Scientist: The target is a lumazine-binding protein from Pseudomonadota, or possibly one domain of it: MTQTQAVTALIDDYFNLAYEPKSRDFDTIFHPSCLIQWVDEGQLRTLSSQEYAALINGRQSPRSTGAPRDEAILSMAHVSDGLSTATVRVRIGNKLFNDHFVMHKIEGSWLIATKASAVVRTFD

The starting binder is a 115-residue nanobody: QVQLVESGGGLVQAGGSLRLSCAASGFTVSKYLIAWYRQAPGKEREWVAAIFSTDDSTKYADSVKGRFTISRDNAKNTVYLQMNSLKPEDTAVYYCYVYLGKSYWGQGTQVTVSA

The two are predicted to dock like this:
Amino acid sequence: MTQTQAVTALIDDYFNLAYEPKSRDFDTIFHPSCLIQWVDEGQLRTLSSQEYAALINGRQSPRSTGAPRDEAILSMAHVSDGLSTATVRVRIGNKLFNDHFVMHKIEGSWLIATKASAVVRTFD
Amino acid sequence: QVQLVESGGGLVQAGGSLRLSCAASGFTVSKYLIAWYRQAPGKEREWVAAIFSTDDSTKYADSVKGRFTISRDNAKNTVYLQMNSLKPEDTAVYYCYVYLGKSYWGQGTQVTVSA
């Protein structure tokens, strides 16, 4: 499996997790030390991996509400054989996000170690 | 073992107030995101409020902003939901929630707001 194929598979697992948390194991996608960040009302918000898992697993999933999917990999870069970055588009409910990922290969597995997100569109 | 026990629910007239408590055991509340959810009859469970462990910030559903306040007492290992200006639409079973490798829910406490 190429690095592109492995990183694409990780991102696809994330898309499925975001759409239906029951479909994937959070800990196979996000490293325990992962930080999740976005700007809310002019301030940087930072979540731990545990806090993000709690939000994803506690909320009404997009699948359960019948929300449409809109997902794409917008760019990908391989910084080394064990480090890649990507920017993706993902719809969660009525919001469309651009997410930027930093992903590391750790003990043979690729995991997300940073997620930075921005809302780029809100639907009615 | 991880356990959450809600209390403080009851019957109250519209415009009134209640304070819910979520007593936790088996983990330290200040180290994890703690959330309140509610489920009204015939509806799906919905998120109400959360208190974050990383910075103690709080976040609320739009329907309760300005009326409800989540807080934490670390010495008592307890999270509170102060509910003011209650409306009949707030009638629900209220649940405390934490994620520790899996989801843990309390048994719930009934809040009934009469017109």
């Amino acid at each position: 499996m190429t690095q592109t194929q492995a990183v694409t598979a990780l991102i696809d697992d994330y898309f499925n997790l975001a759409y239906e948390p029951k479909s994937r194991d959070f800990d196979t996608i996000f490293h325990p030390s992962c930080l999740i960040q976005w700007v809310d009302e002019g301030q940087l918000r930072t979540l731990s991996s545990q806090e993000y898992a709690a939000l994803i697993n506690g909320r009404q999933s997009p699948r359960s509400t019948g929300a449409p999917r809109d997902e794409a990999i917008l760019s990908m870069a391989h910084v080394s054989d064990g480090l890649s970055t990507a920017t993706v588009r993902v719809r969660i409910g009525n919001k469309l996000f651009n997410d930027h990922f930093v992903m590391h290969k750790i003990e043979g597995s690729w995991l997300i170690a940073t997620k930075a997100s921005a809302v780029v569109r809100t639907f009615d | 073992q991880v356990q959450l026990v809600e209390s403080g629910g009851g019957l109250v007239q519209a415009g009134g107030s209640l304070r819910l408590s979520c007593a936790a055991s088996g983990f330290t509340v200040s180290k994890y995101l703690i959330a309140w959810y509610r489920q009204a009859p015939g509806k799906e469970r919905e998120w109400v409020a959360a208190i974050f462990s990383t910075d103690d910030s709080t976040k609320y559903a739009d329907s309760v902003k300005g009326r409800f306040t989540i807080s934490r007492d670390n010495a008592k290992n307890t999270v509170y939901l102060q509910m003011n200006s209650l409306k009949p639409e707030d009638t629900a079973v209220y649940y405390c929630y934490v994620y520790l490798g899996k989801s843990y829910w309390g048994q719930g406490t009934q809040v009934t707001v009469s017109a």

Where do they meet?

Colleague: Numbering each chain sequentially, with no antibody scheme, the site includes a helical stretch of the target from Gln50 to Gly58 and strand residues such as Arg45 and Leu47. The nanobody's CDR1, CDR3 and framework Tyr37 face the helix, while CDR2 reaches Glu51 and the strand. The structures are models, so every effect on binding is a prediction rather than a measurement.

Scientist: The running best is the reference, initially the starting design. The first trial is L33K+T58R. Binder Leu33, in CDR1, rests against the target's Glu51, Ala54 and Leu55, and Thr58, in CDR2, grazes target Arg45. What happens?

Colleague: Predicted affinity falls sharply, and the model finds no reliable placement for the nanobody. Lysine may be a poor fit against alanine and leucine, or the new arginine may repel Arg45.

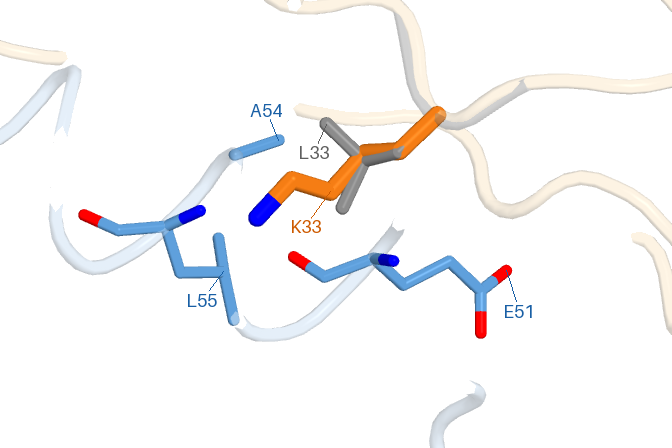
L33K overlaid on the reference pose by target Glu51, Ala54 and Leu55, with old side chains gray, new ones orange and the target blue. Each close-up shows one of several predicted models, with close polar atoms joined by dashes; some don't hold up in repeat predictions, and the text doesn't count them.

Scientist: And S57R+Y97Q? Binder Ser57, in CDR2, hydrogen-bonds to target Arg45. Tyr97, in CDR3, lies over target Ala54 and Gly58 and bonds to the Gly58 backbone.

Colleague: The pair comes out far behind in the prediction, with no dependable pose. Arginine would bring like charges together, and glutamine lacks a ring to cover the helix. Either could be responsible.

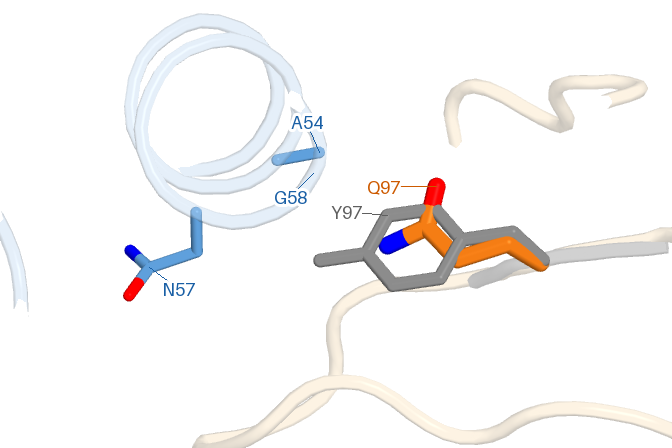
Y97Q overlaid on the reference pose near target Ala54, Asn57 and Gly58.

Scientist: L33I+Y97H changes two binder residues that both touch target Ala54. How does it fare?

Colleague: Computed binding goes down steeply, and the docking becomes uncertain. Isoleucine branches closer to the backbone than leucine, and histidine is shorter than tyrosine, so the fit may depend on exact shape.

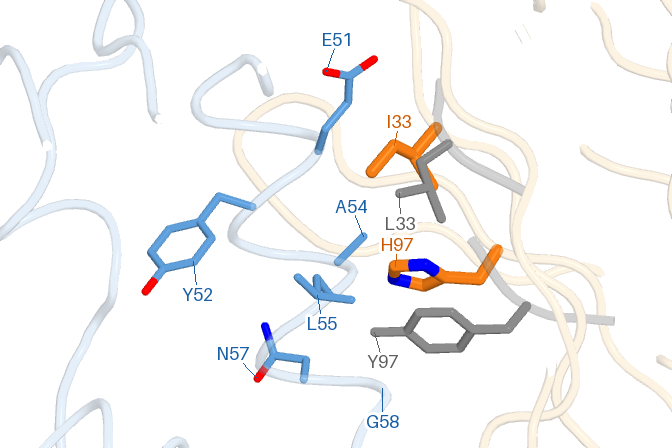
L33I+Y97H beside target Glu51, Ala54, Leu55 and Gly58.

Scientist: What about L33R+F52V? Besides Leu33 on the helix, this changes binder Phe52, in CDR2, which leans on target Leu47 and Glu51.

Colleague: It is expected to reduce affinity greatly, and no clear pose emerges. One swap adds charge to a largely nonpolar contact and the other shrinks a ring, so both plausibly weaken the packing.

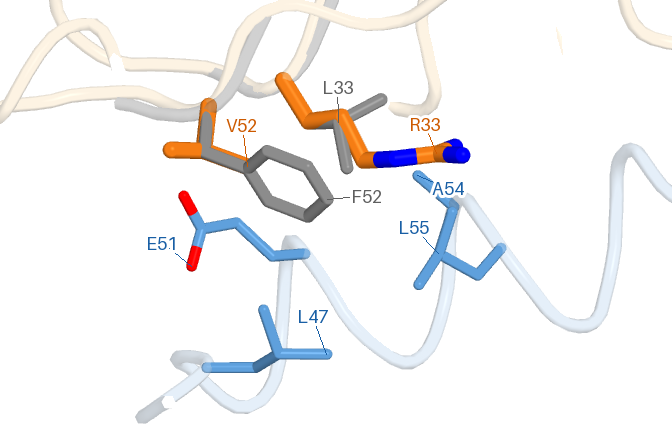
L33R+F52V overlaid on the reference pose by target Leu47, Glu51, Ala54 and Leu55.

Scientist: Next is S53P. Binder Ser53, in CDR2, hydrogen-bonds to target Glu51 through both backbone and side chain.

Colleague: Predicted affinity drops a long way, leaving no trustworthy pose. Proline has neither a backbone NH nor a hydroxyl to offer the carboxylate, and it may also distort the loop.

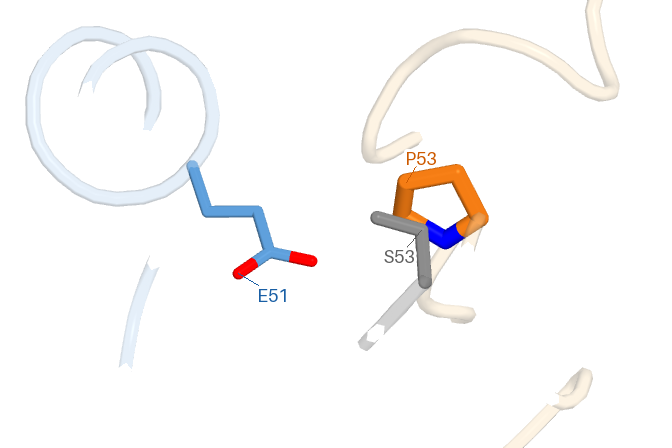
S53P next to target Glu51.

Scientist: F52I+S57N replaces the binder's ring on target Leu47 and its serine bonded to Arg45. What does that do?

Colleague: It comes out well behind in the prediction, without a settled binding position. Isoleucine is nonpolar but may not replace a flat aromatic face, though the asparagine could also be at fault.

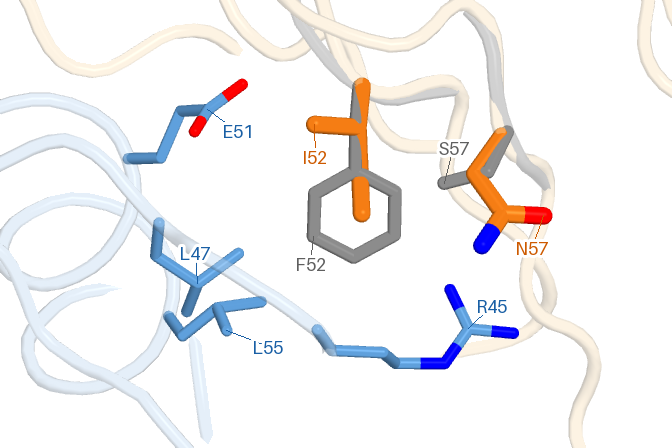
F52I+S57N overlaid on the reference pose near target Arg45, Leu47 and Glu51.

Scientist: How about K31S+T54V? Binder Lys31, in CDR1, only brushes target Gln50, while Thr54, in CDR2, bonds to Glu51 through backbone and side chain.

Colleague: Computed binding goes far down, and the arrangement is unresolved. Valine resembles threonine in shape but has no hydroxyl for Glu51. That is the likelier cause, although the swaps aren't separated.

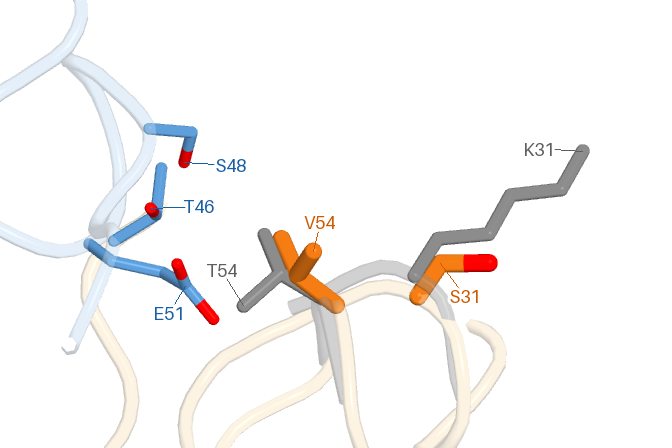
K31S+T54V with target Thr46, Ser48 and Glu51.

Scientist: Then Y97R, by itself, at the binder tyrosine covering target Ala54 and Gly58?

Colleague: This swap is expected to reduce affinity severely, and the model cannot place the binder with confidence. Alanine and glycine leave a shallow surface that probably suits a flat ring better than a flexible, charged chain.

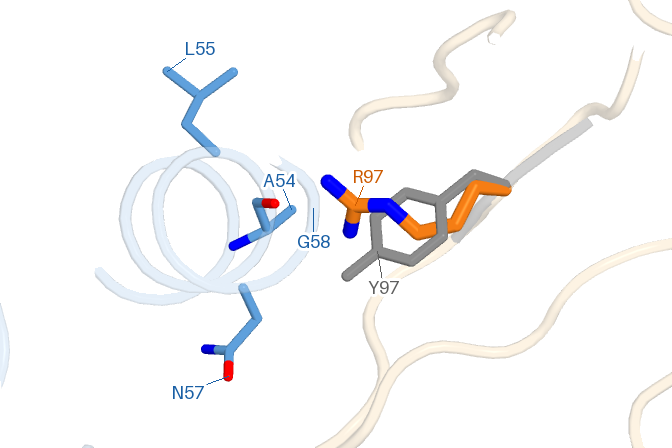
Y97R overlaid on the reference pose by target Ala54, Leu55, Asn57 and Gly58.

Scientist: Now Y32H+Y99W. Binder Tyr32, in CDR1, touches target Gln50. Tyr99, in CDR3, bonds to Gln50 through its backbone and sits against target Ala53, Ala54 and Asn57.

Colleague: Predicted affinity rises, and this becomes the reference. His32 hydrogen-bonds to Gln50, and Trp99 keeps the contacts with Ala53, Ala54 and Asn57, though the backbone bond no longer shows. Binder Tyr37 gains a bond to the target's Arg59 backbone. The broader ring may cover the helix better, but the histidine could equally contribute.

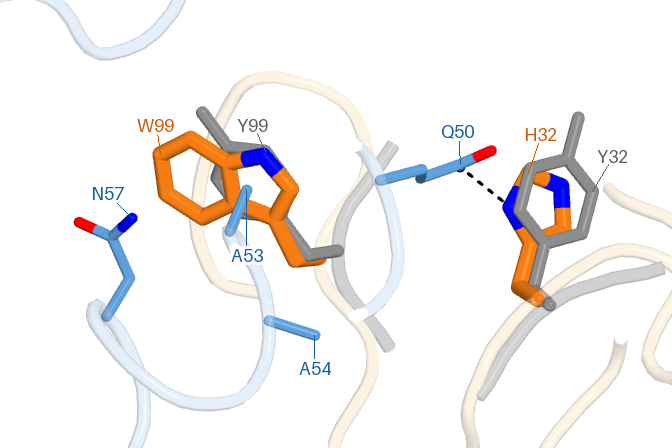
Y32H+Y99W against target Gln50, Ala53, Ala54 and Asn57.

Scientist: What of D56N+S103N? Binder Asp56, in CDR2, has no consistent target contact, and Ser103, in CDR3, just reaches target Asn57.

Colleague: The pair comes out ahead in the prediction and is carried forward. Asn56 still has no regular partner, and Asn103 only skims Asn57 and Gly58. However, binder Thr54 now nestles against target Thr46 and Leu47 and bonds to the Ser48 backbone. CDR2 may settle differently, since the swapped residues' own contacts explain little.

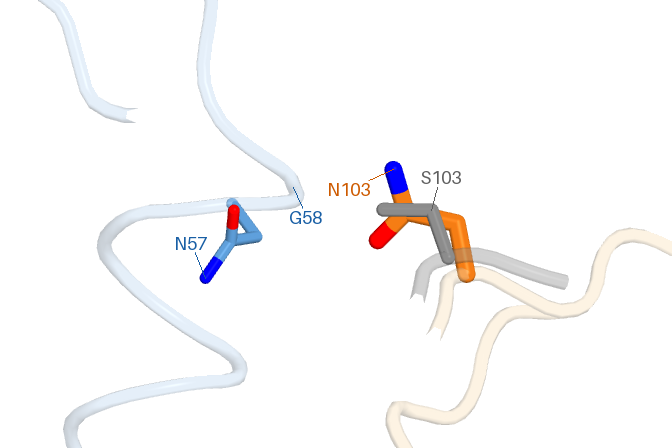
S103N near target Asn57 and Gly58.

Scientist: On that reference, F52I+K59Y? Binder Phe52 now touches target Arg45, Leu47 and Glu51. Lys59, in CDR2, forms a salt bridge with target Asp40 but also lies against the like-charged Arg45.

Colleague: Predicted affinity falls heavily, with no credible pose. Tyrosine removes the like-charge pairing but also the salt bridge, and position 52 loses its ring again. Either loss may matter.

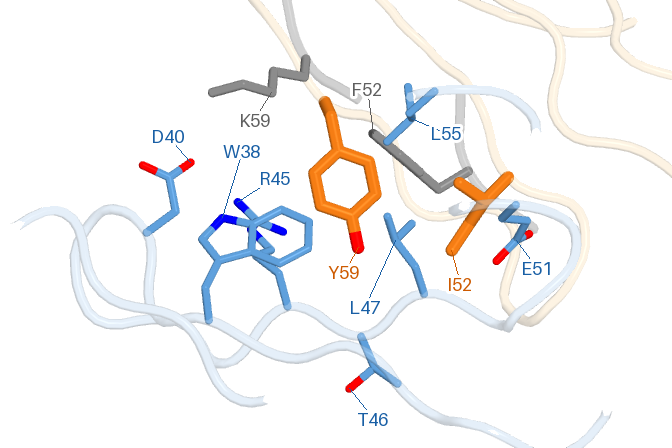
F52I+K59Y among target Asp40, Arg45, Leu47 and Glu51.

Scientist: And L33I+Y97F? Binder Leu33 still meets the target helix, and Tyr97 now bonds to the backbones of both Ala54 and Gly58.

Colleague: Computed binding goes down a great deal, and the pose is in doubt. Phenylalanine keeps the ring without the hydroxyl, suggesting that those bonds count. But L33I is present here as it was with Y97H, and could account for both results.

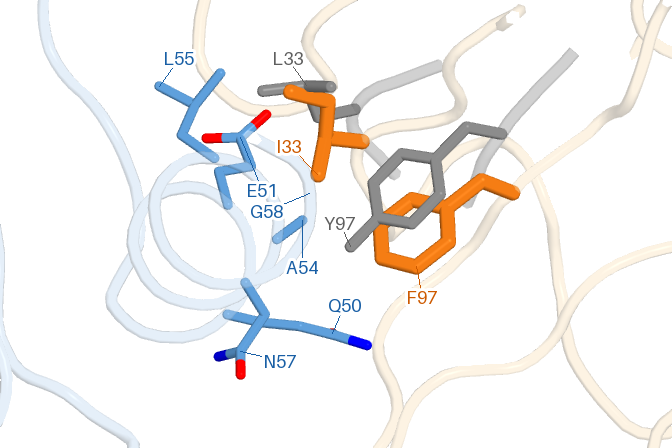
L33I+Y97F along target Glu51, Ala54, Leu55 and Gly58.

Scientist: S57G removes the binder side chain at a position that hydrogen-bonds to target Arg45. What follows?

Colleague: It is expected to enhance affinity and joins the reference. Gly57 hardly meets Arg45, but binder Asp55 now lies against that arginine and forms a salt bridge. Binder Lys59 loses its like-charge contact with Arg45, and a bond from Trp99 to target Gln50, seen in the previous reference, disappears. Glycine probably provides room or flexibility for a better charge pairing.

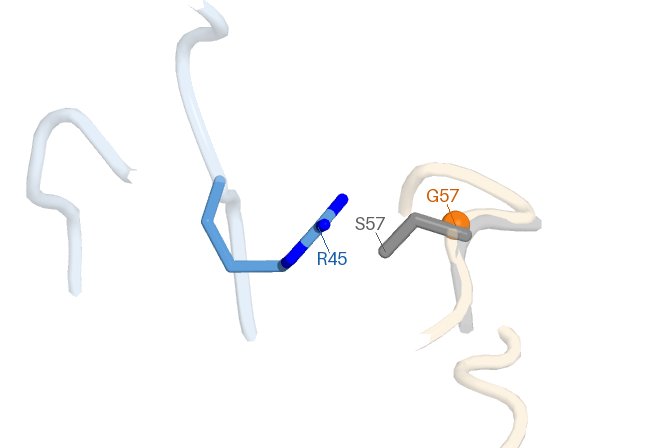
S57G beside target Arg45.

Scientist: What about T54D+D55Y? Binder Thr54 touches target Thr46 and Leu47 and bonds to Ser48 and Glu51. Asp55 has its salt bridge and a bond to the Thr46 backbone.

Colleague: Predicted affinity falls markedly. Neither new residue keeps a stable target contact, and new backbone bonds from binder Asn56 to Arg45 and Trp99 to Gln50 don't compensate. Aspartate would likely repel Glu51, while tyrosine cannot supply the charge that pairs with Arg45.

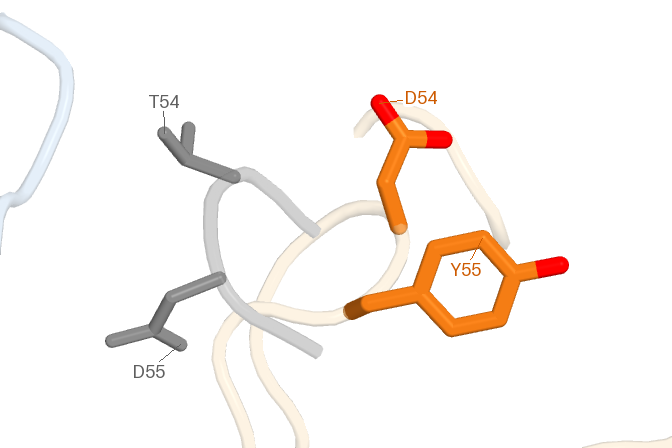
T54D+D55Y with the old binder overlaid on the new pose, and no target residue close enough to draw.

Scientist: And S53Q, at the binder serine doubly bonded to target Glu51?

Colleague: It comes out behind in the prediction. Gln53 retains the backbone bond but loses the side-chain one, while binder Trp99 regains a bond to target Gln50. Glutamine is probably too long to stand in for the hydroxyl. Keeping the backbone bond may be why the setback is milder than with proline.

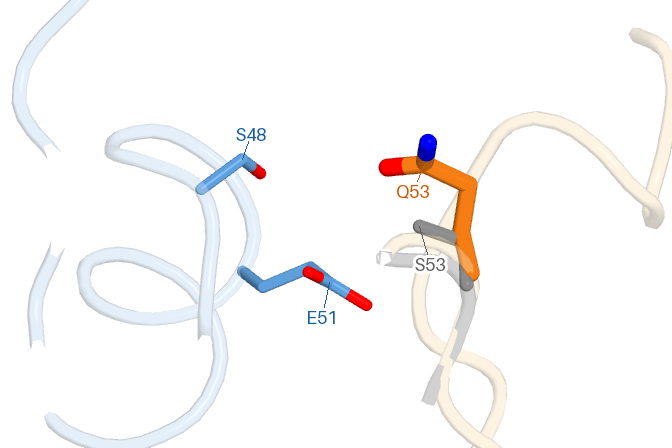
S53Q near target Ser48 and Glu51.

Scientist: F52Q+S53T changes that serine along with the binder ring resting on target Arg45 and Leu47. How does it do?

Colleague: Computed binding goes down drastically, and no convincing pose remains. Threonine keeps a hydroxyl but its methyl may crowd the loop, and glutamine offers Leu47 little nonpolar surface. Their effects can't be told apart.

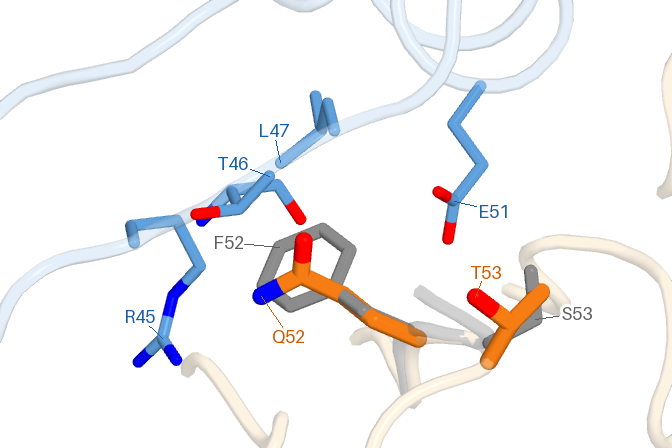
F52Q+S53T overlaid on the reference pose by target Arg45, Leu47 and Glu51.

Scientist: And L33D, where the binder leucine contacts target Glu51, Ala54 and Leu55?

Colleague: Predicted affinity falls steeply, and the binder has no well-defined placement. Aspartate likely both sacrifices nonpolar contact and repels Glu51. Variants with positive charges here also fared poorly, though with partner swaps, which fits a need for an uncharged side chain.

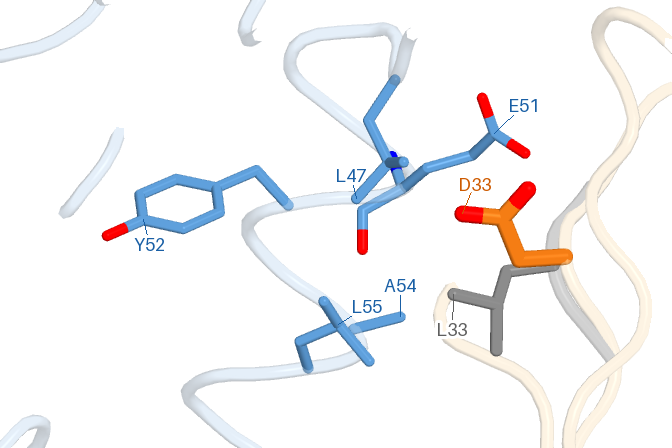
L33D overlaid on the reference pose near target Glu51, Ala54 and Leu55.

Scientist: Which design is best overall?

Colleague: The one carrying Y32H+D56N+S57G+Y99W+S103N, which comes out far ahead of the start in the prediction and has a confidently modelled interface: QVQLVESGGGLVQAGGSLRLSCAASGFTVSKHLIAWYRQAPGKEREWVAAIFSTDNGTKYADSVKGRFTISRDNAKNTVYLQMNSLKPEDTAVYYCYVWLGKNYWGQGTQVTVSA

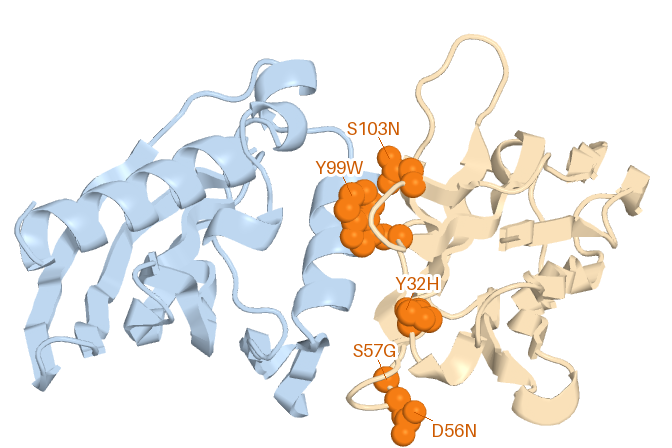
The whole final complex, with the target pale blue, the binder pale orange and side chains that differ from the start as orange spheres.

Scientist: So what does this target want from a binder?

Colleague: Along the target helix, the predictions favor close-fitting, uncharged side chains: binder Leu33 against Ala54 and Leu55, Trp99 over Ala53, Ala54 and Asn57, and Tyr97 and Tyr37 bonding to the backbone at Gly58. Target Glu51 is best served by the small hydroxyl residues Ser53 and Thr54. On the strand, they favor Phe52 against target Leu47 and Arg45, Asp55 paired with Arg45, and glycine at binder position 57. At the edges, binder Lys59 and Lys65 pair with target Asp40 and Glu41, and binder Glu44 bonds to target Gln60.

The predictions argue against charge at binder positions 33 and 97, and against proline or glutamine at 53. With less certainty, since those swaps came in pairs, they also discourage losing the ring at 52, removing the hydroxyls at 54 and 97, or placing more positive charge beside target Arg45.